# Antibody edits against a helical surface of flap endonuclease Xni

The binder covers a patch of short helices and a connecting loop on the 5'-3' exonuclease domain of flap endonuclease Xni from Pseudoalteromonas translucida. The patch mixes acidic, basic and nonpolar side chains.

Target sequence: EQKKLVEFWAFAGDKTNDIPGVKGIGTKSAQLLVNNYSSVEDALNDDALSASLRKKLTENMDMYVISKQLVSLRTDINLGFSLKQLRL

Starting antibody Fv: VH: QVQLVQSGAEVKKPGASVKVSCKASGYTFTKGAIHWVRQAPGQGLEWMGWIYPGSGNTNYAQKVQGRVTMTADTSTSTAYMDLRSLRSDDTAVYYCARDYSVFGLDVWGQGTTVTVSS VL: DIVMTQTPLSLSVTPGQPASISCKSSQSLVDVDGTDYLYWYLQKPGQPPQLLIYEASNRASGVPDRFSGSGSGTDFTLKISRVEAEDVGIYYCMQEIRARHTFGQGTKVEIK

Residues are numbered sequentially along each chain, not by an antibody scheme. All structures and binding outcomes are computed, not measured.

Initially, heavy CDR2 rests against target Glu41, Leu44, Thr58 and Met61. Light CDR1 covers target Ser50 to Ser52, and the light CDR3 backbone hydrogen-bonds to target Asp47 and Arg54. Heavy Asp99 and light Glu96 form salt bridges with target Lys55. Each round edits the best design so far, and only improvements are carried forward.

## The light chain at target Asp47 and Ala51

In round 1, introducing light Tyr37Trp and Ile97Val keeps predicted affinity about the same. The larger ring retains target Ala51 and Lys55 and reaches Ser52, while valine, like isoleucine, only grazes the target. Light Arg98 loses its backbone hydrogen bond to target Arg54 without a net penalty.

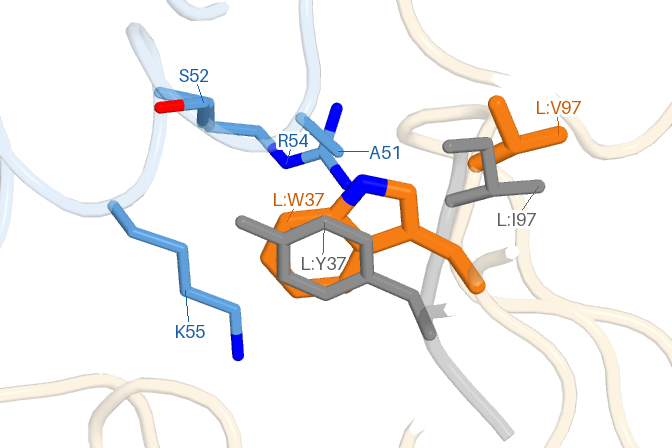
Light Tyr37Trp and Ile97Val beside target Ala51, Ser52, Arg54 and Lys55, with old side chains gray, new ones orange and target residues blue. Dashes in these pictures mark polar contacts in a single prediction; the text follows the consensus of the predictions, so the two can differ.

In round 2, the model estimates that light Arg98His diminishes binding. Arginine lies against target Asp47 and bonds through its backbone to target Arg54; with histidine, the binder cannot be placed reliably. A long, positive side chain probably suits the aspartate better than a short, mostly neutral ring.

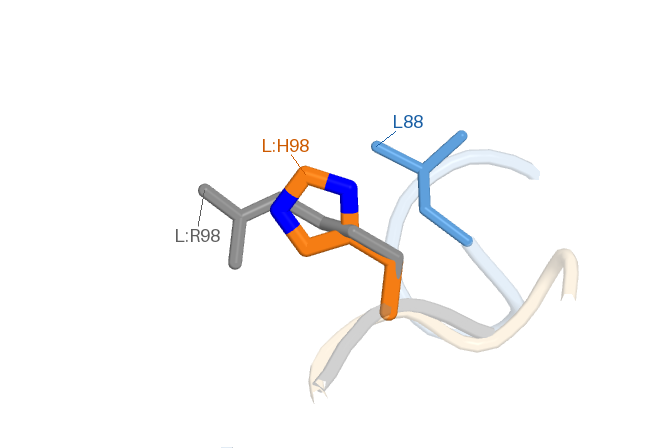
Light Arg98His near target Leu88, with the old binder superposed on the new pose.

## The heavy chain at target Glu41, Leu44 and Glu59

Should the binder carry heavy Asn57Lys and Tyr100Thr, as in round 3, its affinity is expected to hold steady. The asparagine sits against target Glu41 and Leu44, and the tyrosine brushes target Glu59. Lysine could complement target Glu41, but the pose is too uncertain to tell.

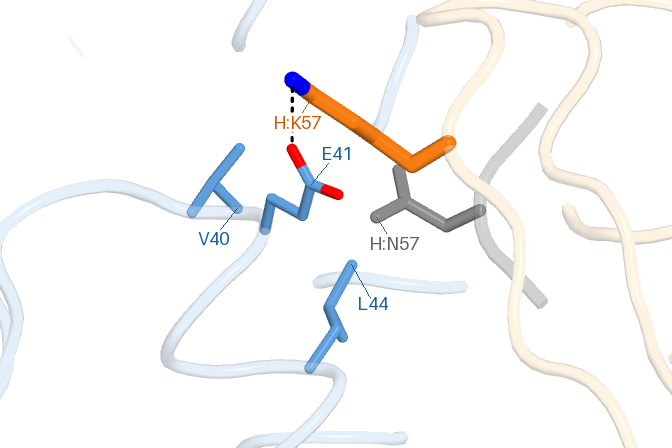
Heavy Asn57Lys beside target Val40, Glu41 and Leu44.

After heavy Lys31Thr, heavy Trp50Met and light Ala99Tyr in round 4, predicted affinity is reduced. The original residues provide, respectively, a salt bridge to target Asp62, packing against target Leu44 and a backbone hydrogen bond to target Asp47. No dependable pose emerges, and the loss cannot be assigned to one edit.

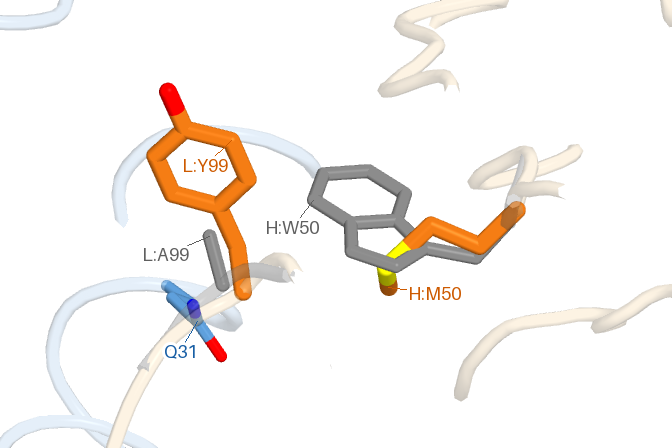
Light Ala99Tyr and heavy Trp50Met with target Gln31, the old binder overlaid on the new pose.

Round 5 modifies the binder through heavy Gly32His, Ser55Asn and Asn57Leu, and its modelled affinity rises. Histidine packs against target Glu59, which glycine hardly reaches, while the new asparagine loosens contact with target Met61. Leucine retains target Glu41 and Leu44, plausibly giving the latter a better nonpolar partner. The edits share the credit, and all are carried forward.

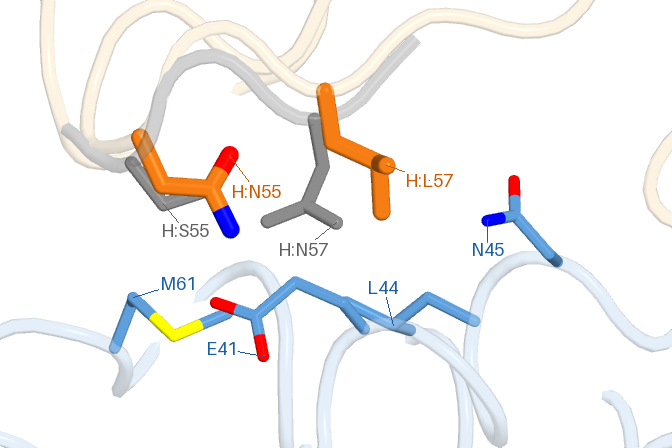
Heavy Asn57Leu and Ser55Asn beside target Glu41, Leu44, Asn45 and Met61.

Carrying heavy His32Tyr and Asn55Thr in round 6, the binder is slightly improved in predicted binding over the best design so far. Tyrosine keeps a ring against target Glu59, and threonine restores packing with target Met61, although heavy Lys31 loses its salt bridge to target Asp62. Both edits are kept.

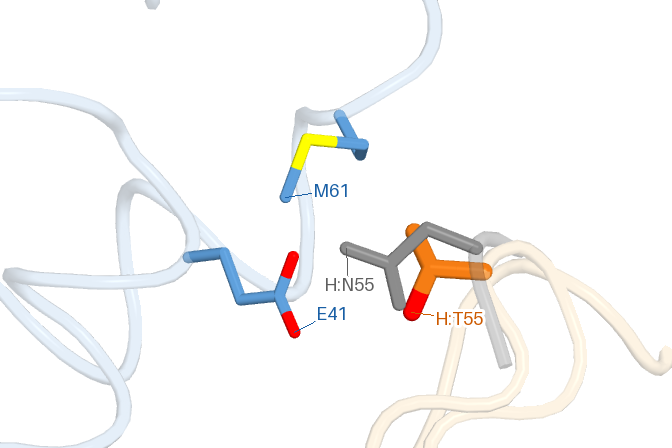
Heavy Asn55Thr beside target Glu41 and Met61.

In round 7, introducing the reversal heavy Tyr32His slightly lowers predicted affinity. Histidine here makes no lasting target contact, and heavy Ser101 loses its backbone hydrogen bond to target Glu59. The larger tyrosine ring appears to cover that glutamate more consistently, and it stays.

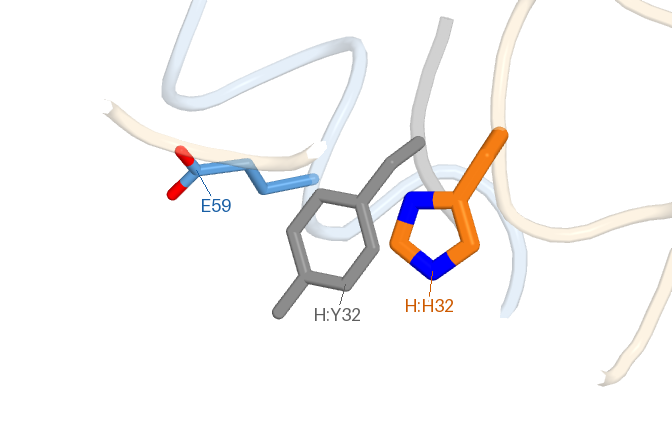
Heavy Tyr32His beside target Glu59.

In round 8, the model estimates that heavy Tyr32His, Thr55Asn and Leu57Glu greatly diminish binding. Packing against target Glu59, Met61, Glu41 and Leu44 gives way to an unresolved pose. This variant differs from the round 5 design only by the glutamate, which implicates that residue. It probably repels target Glu41 and partners target Leu44 poorly.

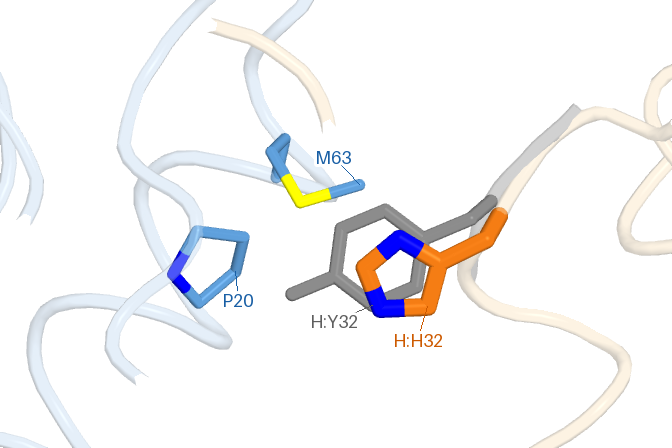
Heavy Tyr32His near target Pro20 and Met63, with the old binder superposed on the new pose.

Should the binder carry heavy Tyr100Asn, as in round 9, its affinity is expected to stay level. A marginal contact with target Glu59 disappears, suggesting that this ring contributes little. Heavy Asp99 loses its salt bridge to target Lys55, while heavy Ser101 gains contact with that lysine, perhaps compensating.

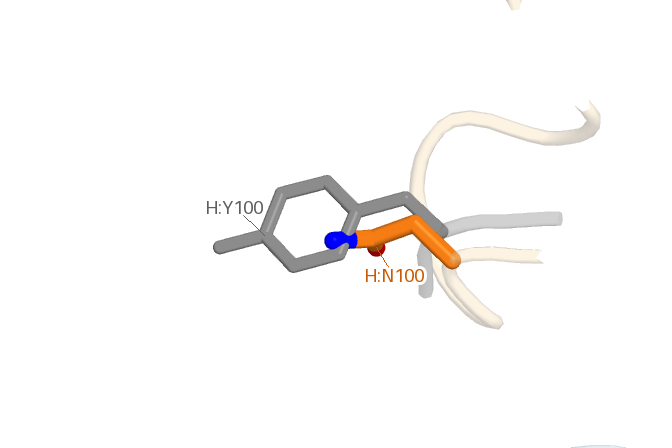
Heavy Tyr100Asn, with no target residue near enough to draw.

After heavy Thr55Asn in round 10, predicted affinity is essentially unchanged. Threonine rests on target Met61, whereas asparagine only skims it and target Glu41. That packing seems dispensable, pointing to heavy Tyr32 as the source of the small gain in round 6.

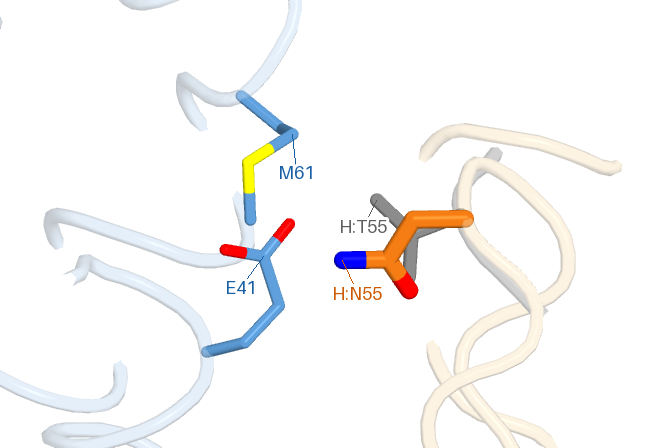
Heavy Thr55Asn beside target Glu41 and Met61.

## The CDR3 loops and their neighbours

Round 11 modifies the binder through heavy Tyr100Thr, light Ile97Leu and light Arg98Gly, and its modelled affinity falls sharply. Of the replaced residues, only the arginine packs firmly, against target Asp47, and the new pose is unreliable. Given round 2, glycine is the likeliest cause, as it removes that side chain and may loosen the loop.

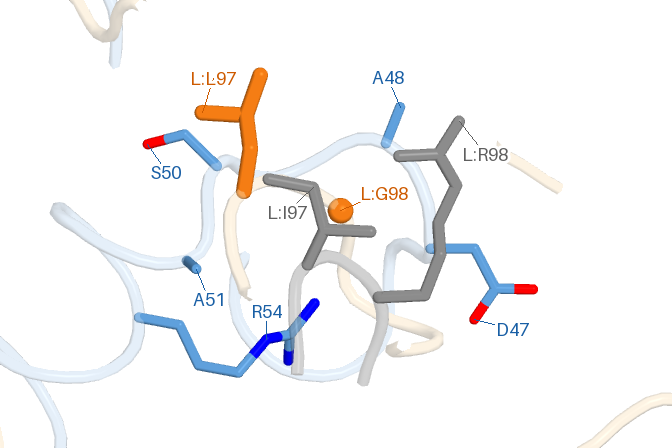
Light Ile97Leu and Arg98Gly beside target Asp47, Ala48, Ser50, Ala51 and Arg54.

Carrying heavy Tyr100Thr and light Tyr37Arg in round 12, the binder is slightly impaired in predicted binding. Threonine remains peripheral. Arginine keeps the contact with target Ala51 but brings positive charge close to target Lys55, which loses its salt bridge with heavy Asp99. That placement may be the cost, though the edits are not separated.

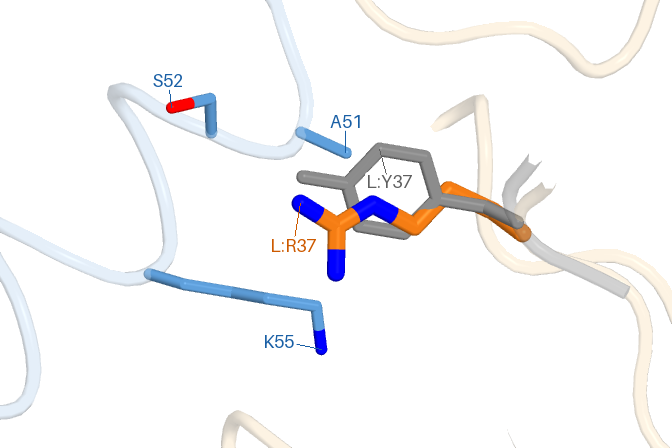
Light Tyr37Arg beside target Ala51, Ser52 and Lys55.

In round 13, introducing light Arg100His leaves predicted affinity about the same. Histidine preserves both the packing and the backbone hydrogen bond with target Asp47. A bond made by the main chain need not depend on arginine, which may explain the tolerance.

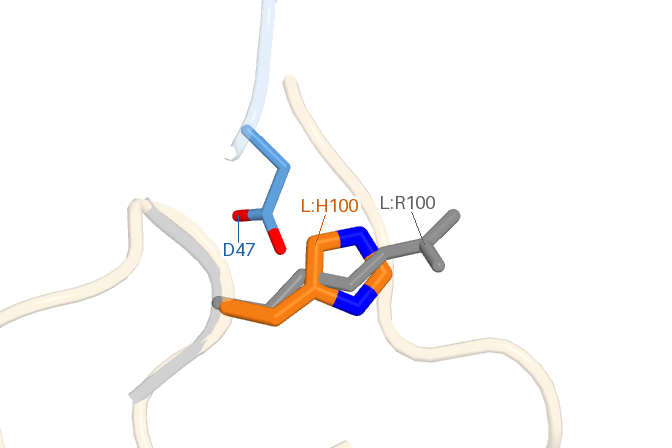
Light Arg100His beside target Asp47.

In round 14, the model estimates that heavy Tyr52Asn, heavy Leu57Asp and light Ala99Tyr greatly diminish binding. The replaced residues cover target Thr58, Glu41, Leu44, Asp47 and Arg54, and the variant has no trustworthy pose. An acid near target Glu41 echoes round 8, but the lost heavy-chain ring or added light-chain bulk may also matter.

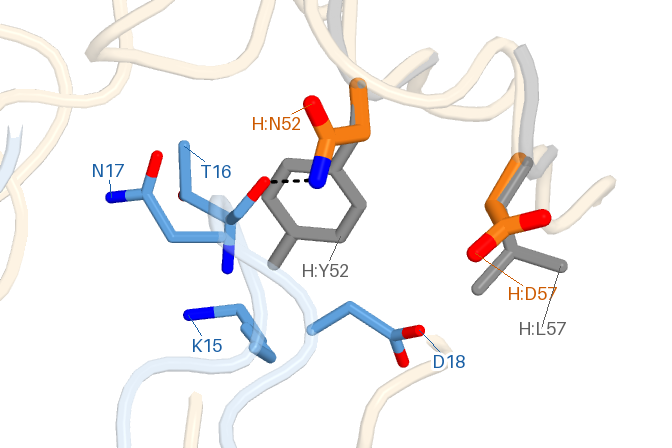
Heavy Tyr52Asn and Leu57Asp near target Lys15, Thr16, Asn17 and Asp18, with the old binder overlaid on the new pose.

Should the binder carry heavy Ser101His and light Ala99Phe, as in round 15, its affinity is expected to fall. Histidine adds a hydrogen bond to target Glu59, and phenylalanine spreads over target Leu44 to Asp47. However, alanine's backbone-to-backbone bond with target Asp47 disappears, heavy Leu57 leaves target Leu44, and light Asp31 loses bonds to target Ser50 and Ala51. The added bulk seems to displace more useful contacts than it creates.

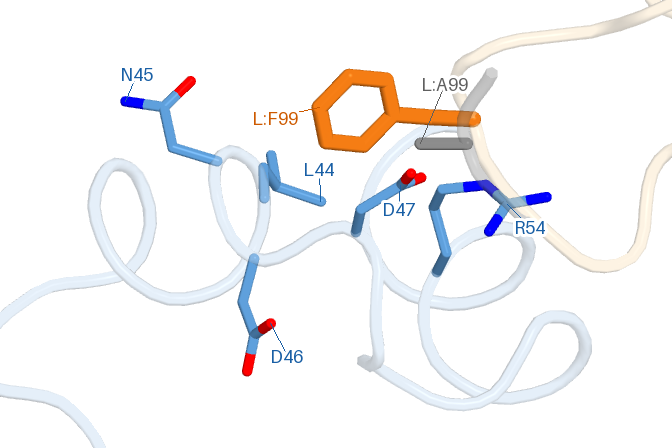
Light Ala99Phe beside target Leu44, Asn45, Asp46, Asp47 and Arg54.

## Around target Ser52 and Lys55

After heavy Leu57Arg, light Tyr37Arg and light Ile97Leu in round 16, predicted affinity is about unchanged. Heavy Arg57 retains target Leu44, forms a salt bridge with Glu41 and hydrogen-bonds to Asn45. Light Arg37 shifts from target Ala51 to Ser52, and light Leu97 gains a backbone bond with target Ala51. Contacts lost at target Ser50, Glu59 and Met61 may offset these gains.

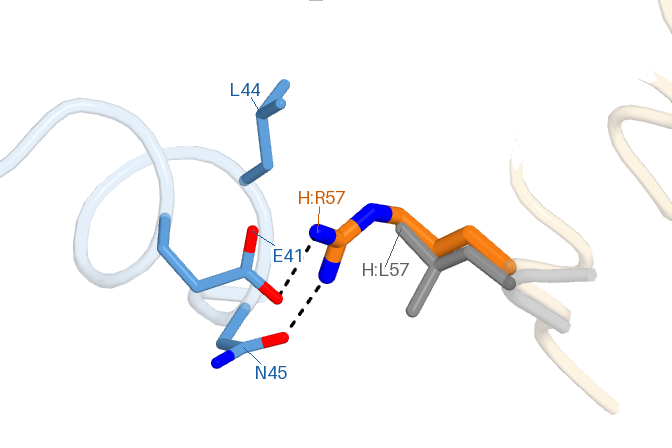
Heavy Leu57Arg beside target Glu41, Leu44 and Asn45, with the old binder superposed on the new pose.

Round 17 modifies the binder through light Ala60Phe, and its modelled affinity holds steady. Neither side chain at this CDR2 position keeps contact with the target, so the ring apparently has nothing to engage.

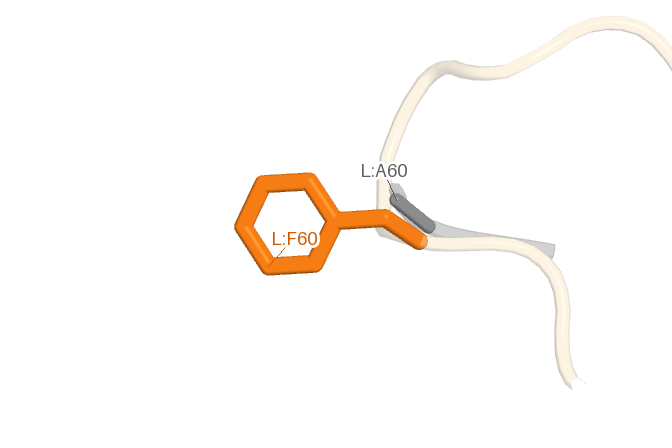
Light Ala60Phe, with no target residue near enough to draw.

Carrying light Tyr37Lys in round 18, the binder is improved in predicted binding over the best design so far. Lysine rests on target Ala51 as tyrosine does, so its own contact does not explain the gain. Elsewhere, light Asp31 and Asp33 gain hydrogen bonds to target Ser52, and heavy Tyr52 bonds to the backbone of target Thr58. Lysine may help position the acidic light CDR1 loop in a way arginine does not. The edit is kept.

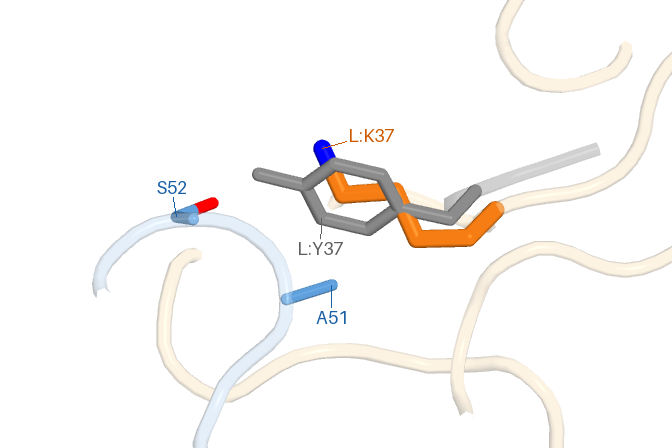
Light Tyr37Lys beside target Ala51 and Ser52.

In round 19, introducing heavy Trp50Phe, Ser101Asn and Gly104Tyr lowers predicted affinity. Phenylalanine loses a faint contact with target Leu44, asparagine lacks serine's backbone bond to target Lys55, and tyrosine, like glycine, only grazes that lysine. Heavy Asp99 also sits close to the like-charged target Glu59, and light Asp33 releases target Ser52. Crowding in heavy CDR3 is plausible, but no edit is isolated.

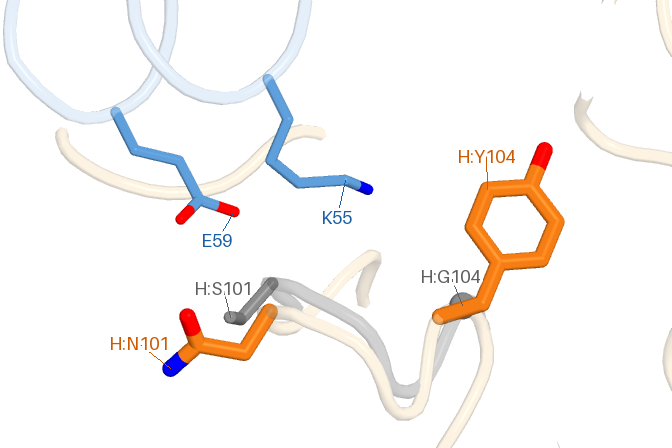
Heavy Ser101Asn and Gly104Tyr beside target Lys55 and Glu59.

## The whole interface

The best design overall comes from round 18 and carries heavy Gly32Tyr, Ser55Thr and Asn57Leu with light Tyr37Lys. Its predicted binding is far better than that of the starting design, with moderate confidence in the modelled interface.

Final sequence: VH: QVQLVQSGAEVKKPGASVKVSCKASGYTFTKYAIHWVRQAPGQGLEWMGWIYPGTGLTNYAQKVQGRVTMTADTSTSTAYMDLRSLRSDDTAVYYCARDYSVFGLDVWGQGTTVTVSS VL: DIVMTQTPLSLSVTPGQPASISCKSSQSLVDVDGTDKLYWYLQKPGQPPQLLIYEASNRASGVPDRFSGSGSGTDFTLKISRVEAEDVGIYYCMQEIRARHTFGQGTKVEIK

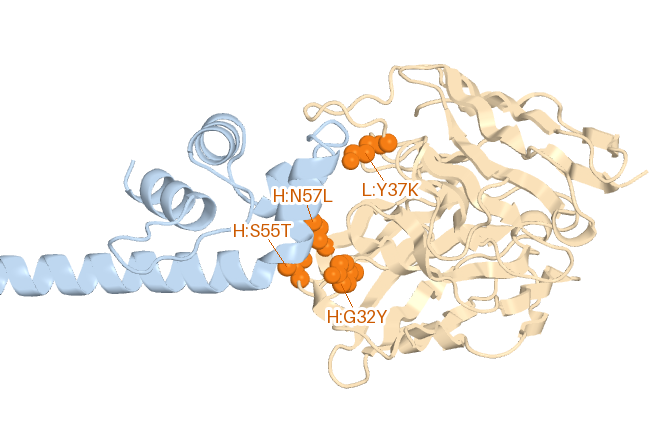
The final complex, with the target pale blue, the binder pale orange and side chains that differ from the start as orange spheres.

On the heavy chain, the predictions favor tyrosine at position 32 against target Glu59, alongside the retained heavy Tyr52 over target Thr58 and Met61. Heavy position 57 suits a side chain that can pack against target Leu44 without repelling target Glu41: leucine serves, and arginine is tolerated in combination. At the centre, heavy Asp99 and light Glu96 pair with target Lys55, while the small heavy Ser101 offers its backbone to target Lys55 and Glu59.

On the light chain, the predictions favor lysine at position 37, with light Asp31 and Asp33 hydrogen-bonding along target Ser50 to Ser52. They also favor keeping light Arg98 and the small light Ala99 against target Asp47. Heavy positions 55 and 100 and light positions 60 and 100 each tolerate the single substitution tried.

The changes to avoid are an acid at heavy position 57 and loss of light Arg98. Aromatic bulk at light position 99 and larger residues at heavy position 101 also accompany weaker predicted binding, although that evidence comes only from combined edits.